The target is a cystatin domain-containing protein from Gastropoda.

Target sequence: MMCGGVNQSKDATDEIQDLVEKVRSQLEAKVGKSFPKYKAISYISQIVAGTNFFVKIQTDENEYTHVRIFRSLPTPDSEFTVHSHQTGKSKEDAVTYF

Starting nanobody, numbered sequentially along the chain: QVQLQESGGGLVQAGGSLRLSCAASGRTFIIALVGWFRQAPGKEREFVAAILWSGGNTYDADSVKGRFAISRDNAKNTVYLQMNSLKPEDTAVYYCAAFSYDPDSVWNYGKAYWGQGTQVTVSS

Predicted structure:
């Protein structure tokens, strides 16, 4: 009965954890600190000329960081780049497009 | 499962134009995106332009700075690369690639299908 265009995030998988690990050093440098915790919680994705990933990451016991990661098209030299991030997120904050 | 046939390459003087074509056949319903890549001798293959199969959004590399335009003709399952204001630096083998959609992959892309390439040579 209810019609809605609400996109819901998916629970992070081991593959998403592997993805955020590839960019961990880049993200820590951009945020300016080392994370005591680093566990992907949930994500959404977007097809472009590559894939944008918007990932909610637990970065401390009560601290969450959202990150936008771009993966170039799947060629042998495919790359992963942190596009942008949002710090100071809570456990209740759902990841969104940004 | 998807076959790609490039055409339209050749020798052209600097400042000239060429239009490359990439005709897709086979199971074209699996295609998410078609793109053009190029590779000069001794260099790595580089992205040039792409178009989403559904919706038609386009993406261009900065190196082609509004000189190239990608488009498609859905009735013919053909993607075009219009190349204007050609420079000697554009000399390369141009490859068409189709990237399939895989909803079960976290990356959303499955197998890539490549054409055999078409040579573009820009003389001074």
């Amino acid at each position: 009965m209810m019609c809605g265009g609400v996109n819901q995030s998916k629970d992070a998988t081991d593959e998403i954890q592997d993805l955020v690990e590839k960019v961990r050093s880049q993200l820590e440098a951009k945020v300016g600190k080392s994370f005591p915790k680093y566990k992907a919680i949930s994500y959404i994705s977007q097809i472009v000329a590559g894939t944008n990933f918007f990932v909610k990451i637990q970065t401390d016991e009560n601290e969450y960081t959202h990150v936008r990661i771009f993966r170039s098209l799947p060629t042998p030299d495919s790359e992963f780049t942190v596009h942008s991030h949002q710090t100071g997120k809570s456990k209740e904050d759902a990841v969104t497009y940004f | 499962q998807v076959q790609l046939q490039e055409s339209g390459g050749g020798l052209v003087q600097a400042g000239g134009s060429l239009r490359l074509s990439c005709a897709a056949s086979g199971r074209t319903f699996i295609i998410a995106l078609v793109g053009w890549f190029r590779q000069a001798p001794g260099k790595e293959r580089e992205f040039v332009a792409a178009i989403l199969w559904s919706g038609g959004n386009t993406y261009d590399a900065d190196s082609v700075k509004g000189r190239f335009a990608i488009s498609r003709d859905n009735a013919k399952n053909t993607v075009y690369l219009q190349m204007n204001s050609l420079k000697p630096e554009d000399t390369a083998v141009y490859y068409c690639a189709a990237f399939s959609y895989d909803p079960d992959s976290v990356w959303n892309y499955g197998k890539a299908y490549w054409g055999q390439g078409t040579q573009v040579t820009v003389s001074s």

All structures and binding outcomes here are computed predictions, and none comes from an assay.

## Candidate 1

The binder takes Leu52Glu and Tyr59Phe in CDR2 and Tyr109His in CDR3. Leu52 grazes target Ile47 and Val48, and Tyr59 rests on target Val48 and Ala49. Tyr109 lies against target Ile47, Gly50, Leu73 and Pro74, hydrogen bonding to the backbone of Val48 and Gly50.

Adding these mutations should make binding far weaker. No reliable pose emerges, and the starting design remains the incumbent. A charge and a smaller polar ring may suit this hydrophobic surface poorly.

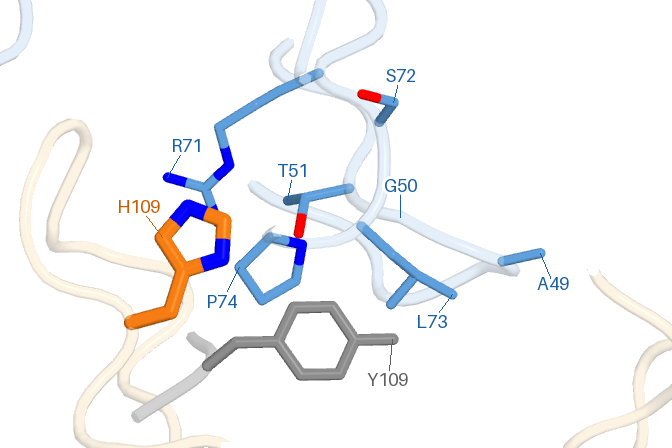
Tyr109His is shown with the old side chain gray, the new one orange, and target residues, including Gly50, Leu73 and Pro74, blue. The close-ups each come from a single predicted structure, whose polar contacts are dashed; a bond that most other predictions lack is treated as absent in the text.

## Candidate 2

Leu52Met and Tyr59Lys alter the same CDR2 positions, alongside Asn108Gln in CDR3. Asn108 hydrogen bonds to target Ser45 and touches Ile47.

The modelled interaction loses much of its strength against the incumbent. The binder cannot be placed with confidence, though lysine is plausibly a poor substitute for a ring over target Val48 and Ala49.

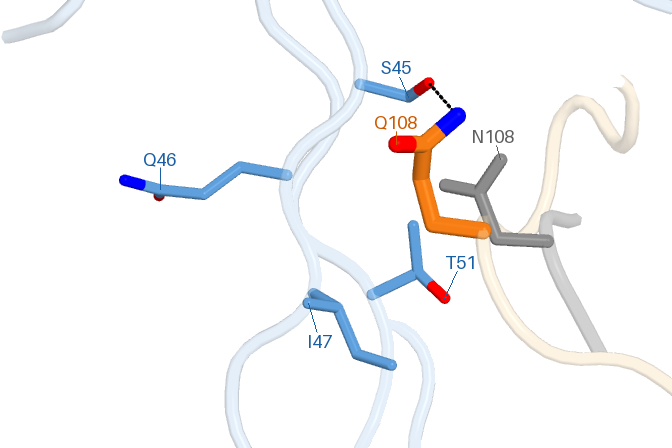
Asn108Gln is shown with target Ser45, Gln46, Ile47 and Thr51.

## Candidate 3

Val106Ile and Asn108Met both fall in CDR3. Val106 contacts target Glu15, Ile16 and Tyr43, while Asn108 bonds to target Ser45.

The complex is predicted to bind more tightly than the incumbent, and both mutations carry forward. Ile106 keeps target Glu15 and Ile16 and trades Tyr43 for Phe53. Met108 gives up the hydrogen bond and lies along the target strand at Ser45, Gln46 and Ile47. Better nonpolar packing by either residue could explain the gain.

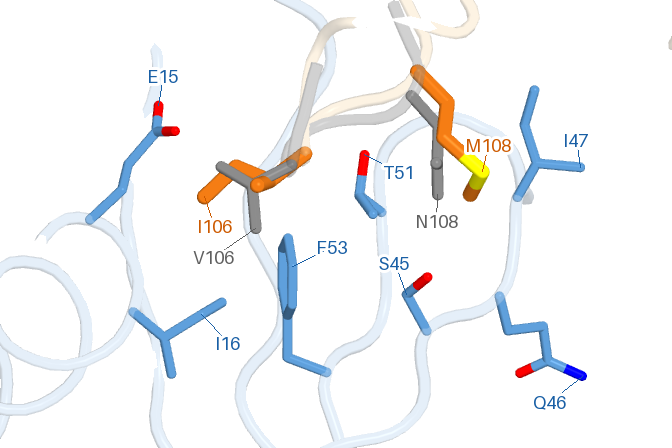
Val106Ile and Asn108Met appear with target Glu15, Ile16, Ser45, Ile47 and Phe53.

## Candidate 4

Ser105Asn changes a CDR3 residue with no steady target contact, and Met108Asp replaces the methionine lying along target Ser45 to Ile47.

The expectation is that this pair strengthens binding, so it becomes the incumbent. Asn105 hydrogen bonds to target Ser45, while Asp108 bonds to target Thr51 and forms a salt bridge with Arg71. Binder Trp107 gains hydrogen bonds to target Asn7 and Ser45. These polar pairings seem to outweigh some lost packing at binder Leu33 and Ile106.

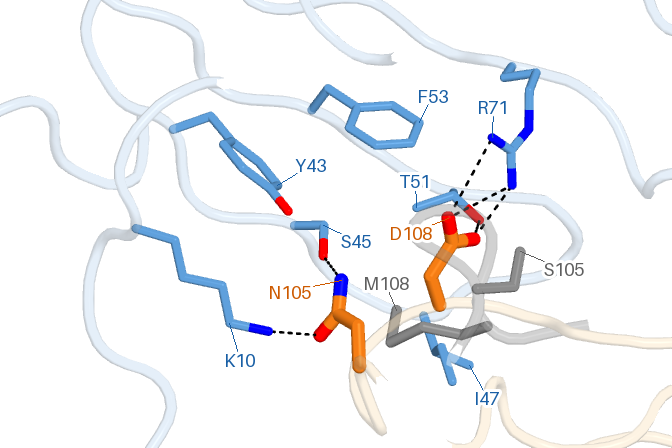
Met108Asp and Ser105Asn appear with target Ser45, Thr51 and Arg71.

## Candidate 5

Leu52Phe enlarges the residue skimming target Ile47 and Val48, joined in CDR3 by Phe99Tyr and Asp104Gly. Phe99 sits against target Leu73, Pro74 and Thr75; Asp104 has no steady partner on the target.

Predicted affinity is sharply down, and the incumbent stays. Phe52 packs against target Ile47 and Val48, and Tyr99 bonds to the backbone of target Pro74 but leaves Thr75. Binder Trp107 loses its bond to target Asn7, and binder Glu44 lies close to target Asp77 and Glu79. Charge repulsion or a loop loosened by glycine may outweigh the new contacts.

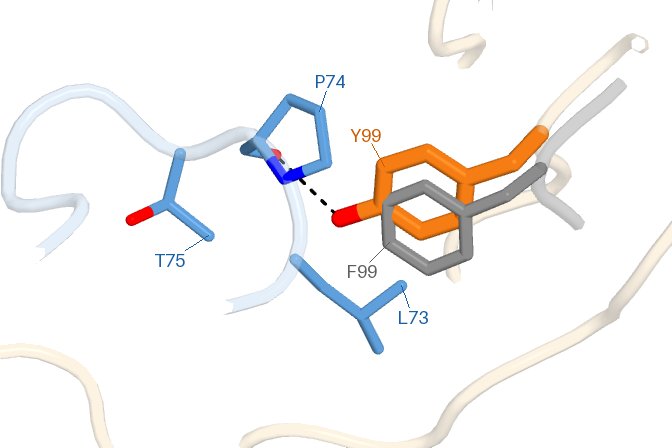
Phe99Tyr is shown with target Leu73, Pro74 and Thr75.

## Candidate 6

Tyr59Val and Phe99Val replace binder rings that cover, respectively, target Val48 and Ala49 and the target loop from Leu73 to Thr75.

This mutant should bind far less avidly than the incumbent and is set aside. It has no dependable pose; valine may be too short to reach one or both loops.

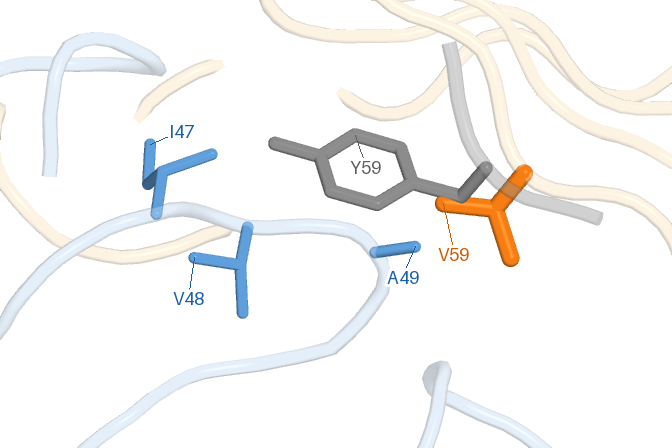
Tyr59Val is shown with target Ile47, Val48 and Ala49.

## Candidate 7

Asn105Tyr and Asp108Gln change the binder residues that bond to target Ser45 and to target Thr51 and Arg71, respectively.

Adding them should make binding much weaker, so neither is kept. Tyr105 finds no steady contact, and Gln108 holds target Arg71 by a hydrogen bond in place of the salt bridge. Binder Tyr101 leaves target Ile47, and binder Trp107 leaves target Asn7, suggesting a disturbance across CDR3.

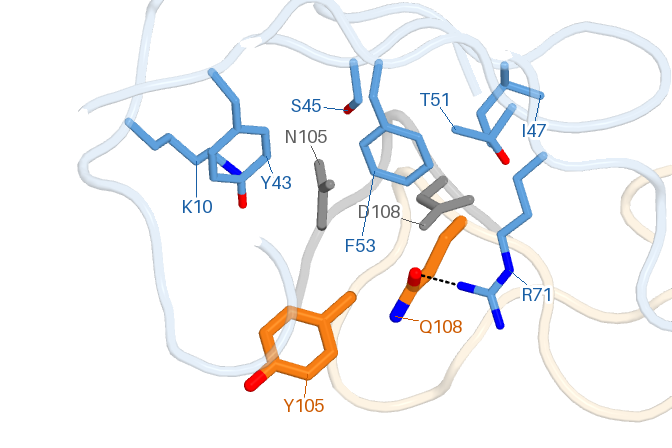
Asp108Gln and Asn105Tyr appear with target Ser45, Thr51 and Arg71.

## Candidate 8

Tyr59Trp enlarges the ring over target Val48 and Ala49, and Asp108Ser removes the charge paired with target Arg71. Tyr109Ile replaces the ring that lies among target Ile47, Gly50, Leu73 and Pro74 and bonds to the Val48 backbone.

The computed interaction gains strength over the incumbent, and all three carry forward. Trp59 and Ile109 keep their predecessors' packing partners, while Ser108 touches target Thr51 without the salt bridge. The Ile109 backbone now bonds to target Thr51 and Arg71, and binder Trp107 pairs backbone to backbone with target Gln46. Smaller side chains may let CDR3 settle against the target strands, although Trp59 could also contribute.

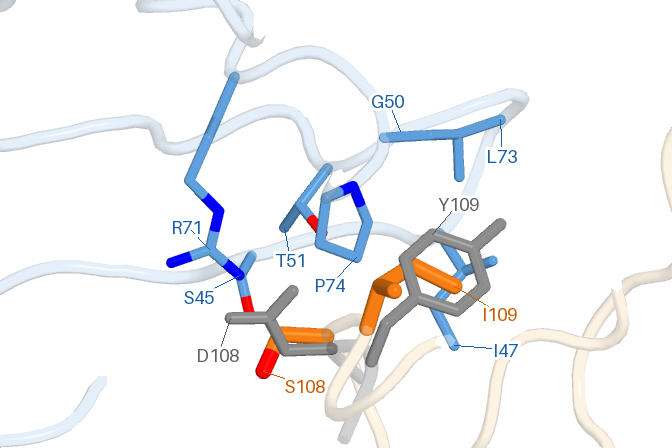
Tyr109Ile and Asp108Ser appear with target Ile47, Thr51, Arg71 and Leu73.

## Candidate 9

Phe99Trp enlarges the binder ring on target Leu73 and Pro74, and Ser108Asp restores an acid beside target Thr51.

The complex is predicted to bind far less tightly than the incumbent, which stays. No trustworthy pose results. Aspartate was accommodated earlier, so tryptophan's bulk is a suspect, but the acid may no longer fit beside binder Ile109.

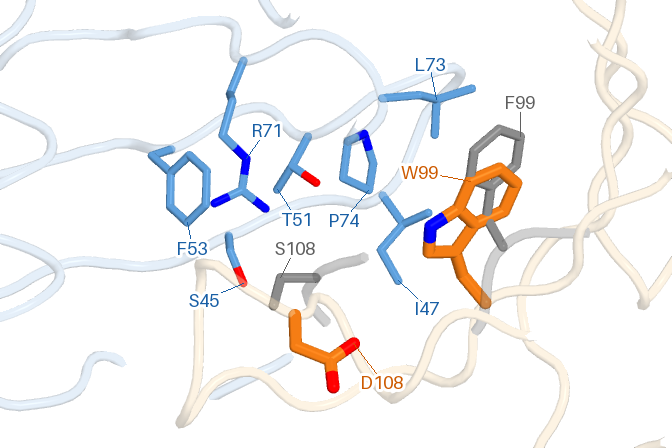
Phe99Trp and Ser108Asp appear with target Thr51, Arg71, Leu73 and Pro74.

## Candidate 10

Phe99Leu makes the contact with target Leu73 and Pro74 aliphatic. Gly110Pro stiffens a CDR3 position that just brushes the same Pro74.

The forecast is that these mutations greatly weaken binding, and both are dropped. The pose is unresolved; loss of the flat ring or proline's backbone restriction could be responsible.

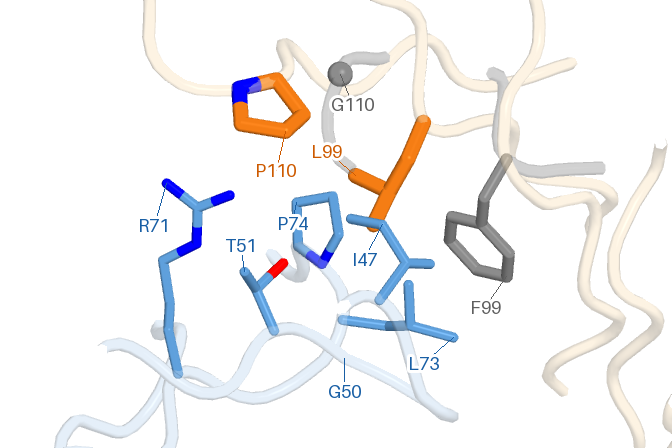
Phe99Leu and Gly110Pro appear with target Arg71, Leu73 and Pro74.

## Candidate 11

Leu52Tyr and Ala112Leu add bulk at the interface's margins. Leu52 lightly touches target Ile47, and Ala112, in CDR3, grazes target Pro74.

Predicted affinity falls steeply, leaving the incumbent in place. Without a credible pose, crowding at either site is only a possible explanation.

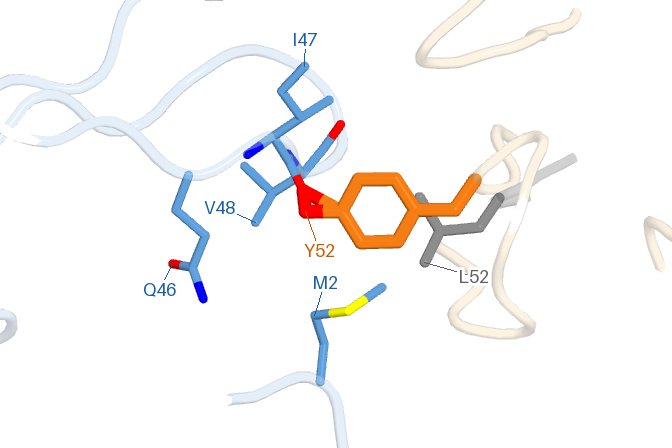
Leu52Tyr is shown with target Met2, Gln46, Ile47 and Val48.

## Candidate 12

Leu52Met and Ala112Ser revisit those light contacts with target Ile47 and Pro74.

This mutant should bind about as well as the incumbent, which is retained. Met52 rests on target Ile47 and Ser112 bonds to the backbone of target Pro74, while binder Asn105 loses a bond it makes to target Lys10 in the incumbent. The gains and loss may cancel. Methionine's tolerance here suggests it was not the main problem in candidate 2.

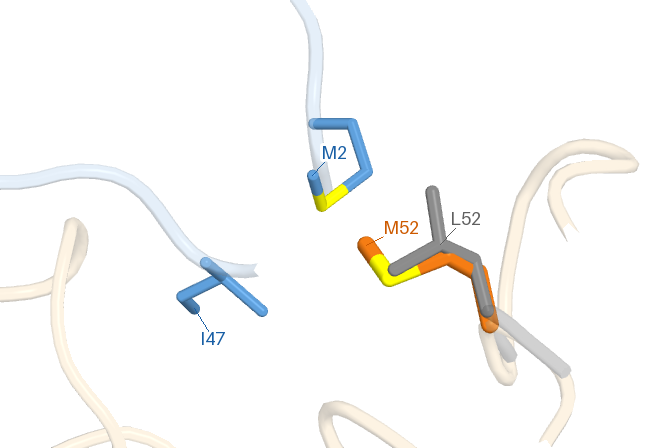
Leu52Met is shown with target Met2 and Ile47.

## Candidate 13

Phe99Ala removes the binder ring from target Leu73 and Pro74. Ile106Val shortens a residue that now only skims target Met2, Cys3, Gly4 and Ile47.

Adding these mutations should make binding far weaker, and they are discarded. The pose shifts: Ala99 reaches only target Leu73, and Val106 meets target Tyr43. Binder Phe47 loses target Leu73, and binder Asn105 loses target Lys10. The missing ring may have helped seat the binder, though its effect is not isolated.

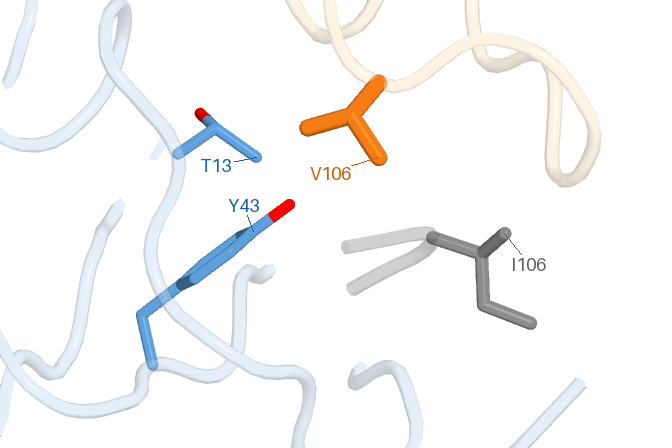
Ile106Val is shown with target Thr13 and Tyr43, the old binder laid onto the new pose.

## Candidate 14

Phe99Leu again replaces the ring on target Leu73 and Pro74, now with Ser108Asn beside target Thr51.

The modelled interaction loses a great deal of strength against the incumbent, which stands. No pose is convincing. A similar loss with a different companion mutation points toward Phe99Leu without proving it responsible.

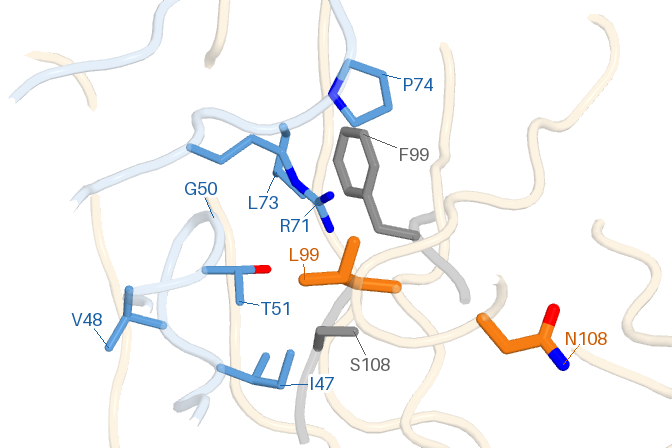
Phe99Leu and Ser108Asn appear with target Thr51, Leu73 and Pro74.

## Candidate 15

Ile109Val trims the binder side chain among target Ile47, Gly50, Leu73 and Pro74. Gly110Arg adds a charge where glycine brushes target Pro74.

The complex is predicted to bind less tightly than the incumbent and is not adopted. Val109 keeps the backbone bonds but loses target Gly50 and Leu73, while Arg110 makes only glancing contact. Less complete filling of the hydrophobic site is a likely cause.

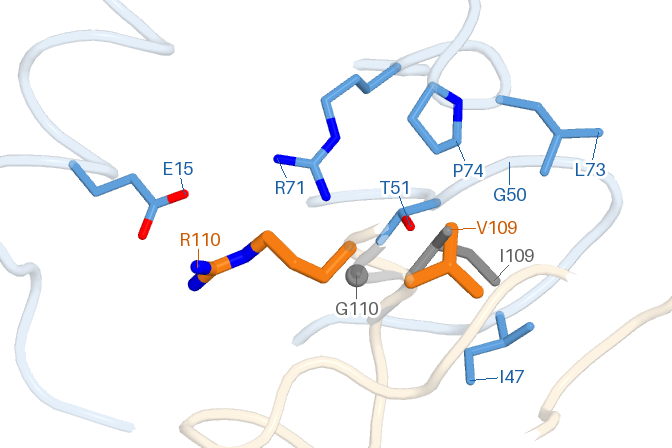
Ile109Val and Gly110Arg appear with target Ile47, Gly50, Leu73 and Pro74.

## Candidate 16

Ile109Leu moves the branch of the side chain between target Ile47 and Leu73. Lys111Tyr replaces a CDR3 residue that scarcely reaches target Pro74.

The expectation is that this pair weakens binding severely, so the incumbent holds. The placement is too uncertain to show why; shape may matter as much as hydrophobicity at binder position 109.

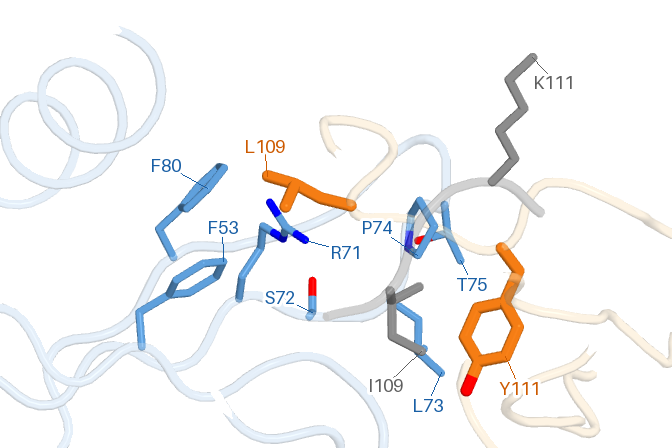
Ile109Leu and Lys111Tyr appear with target Arg71, Leu73 and Pro74, the variant laid onto the earlier design's pose.

## Candidate 17

Asn105Ser, Trp107Leu and Ile109Phe all alter CDR3. Asn105 bonds to target Lys10 and Ser45. Trp107 touches target Asn7 and bonds through its backbone to Ser45 and Gln46, while Ile109 sits between target Ile47 and Leu73.

Predicted affinity is far down, and none is kept. No reliable pose is available, and with several anchors changed together the cause cannot be assigned.

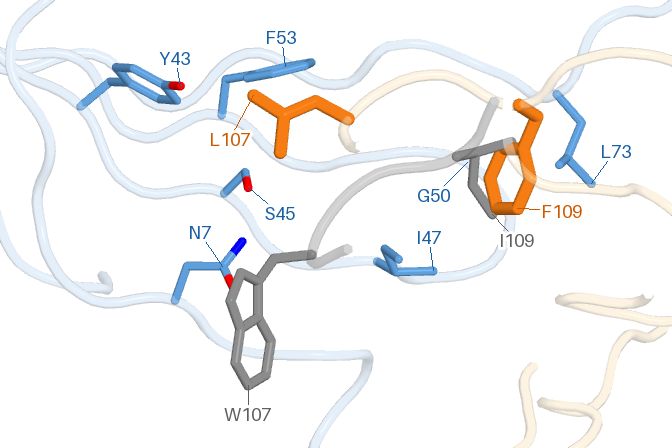
Ile109Phe and Trp107Leu appear with target Asn7, Ser45, Ile47 and Leu73.

## Candidate 18

CDR3 takes Tyr101Trp, Asn105Ser and Lys111Arg. Tyr101 rests on target Met2 and Ile47, Asn105 bonds to target Lys10 and Ser45, and Lys111 grazes target Pro74.

This mutant should bind far less avidly than the incumbent, which is kept. In a shifted pose, Trp101 retains only target Ile47, Ser105 merely brushes target Glu15, and Arg111 has no steady contact. Binder Trp107 moves onto target Phe53 and Arg71, leaving Asn7 and giving up its backbone bonds. The new packing apparently cannot replace that strand pairing.

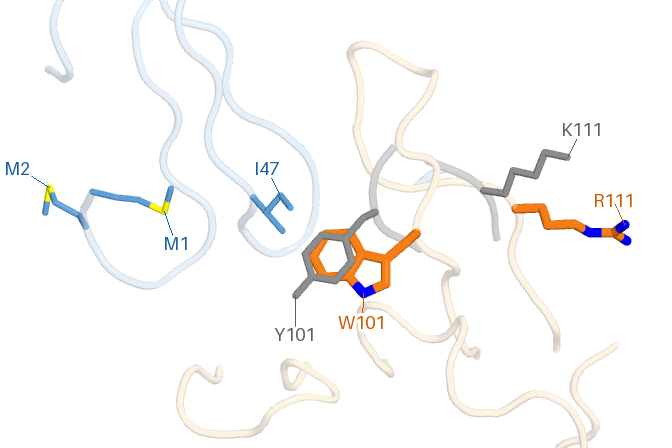
Tyr101Trp and Lys111Arg appear with target Met1, Met2 and Ile47.

## What this target wants

The best design overall is candidate 8: QVQLQESGGGLVQAGGSLRLSCAASGRTFIIALVGWFRQAPGKEREFVAAILWSGGNTWDADSVKGRFAISRDNAKNTVYLQMNSLKPEDTAVYYCAAFSYDPDNIWSIGKAYWGQGTQVTVSS

It carries Tyr59Trp, Ser105Asn, Val106Ile, Asn108Ser and Tyr109Ile. It is predicted to bind far better than the start, with a confidently modelled interface.

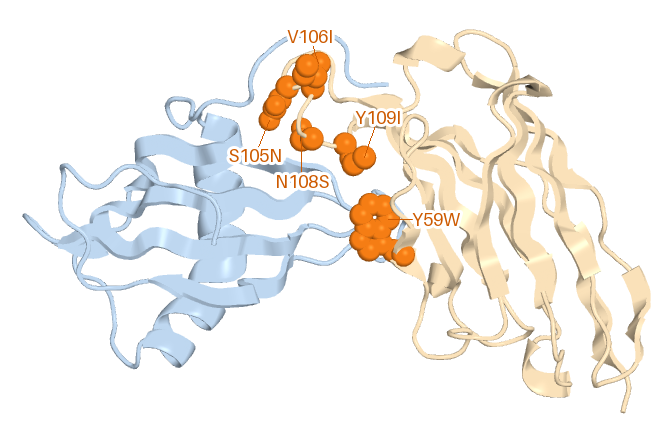
The final complex shows the target pale blue, the binder pale orange, and side chains that differ from the start as orange spheres.

The predictions favor hydrophobic cover over target Ile47 to Gly50 and Leu73 to Thr75. Because every candidate combines mutations, individual preferences remain inferences. On the binder, they favor a large aromatic at 59, isoleucine at 109 and phenylalanine at 99, where every replacement accompanies a large predicted loss. Binder Leu33, Phe37, Phe47, Tyr101 and Trp114 complete that cover.

Along the target strands, the predictions favor hydrogen bonds from CDR3: Asn105 to target Ser45 and nearby Lys10, the Trp107 backbone to target Ser45 and Gln46, and the Ile109 backbone to target Thr51 and Arg71. Binder position 108 accepts several chemistries depending on its neighbors; small serine suits it beside Ile109, and the salt bridge appears dispensable.

Methionine at binder position 52 and serine at 112 are tolerated together without predicted gain. The predictions disfavor designs with an acid or a ring at 52, proline or arginine at 110, or changes that pull the CDR3 backbone off the target strands.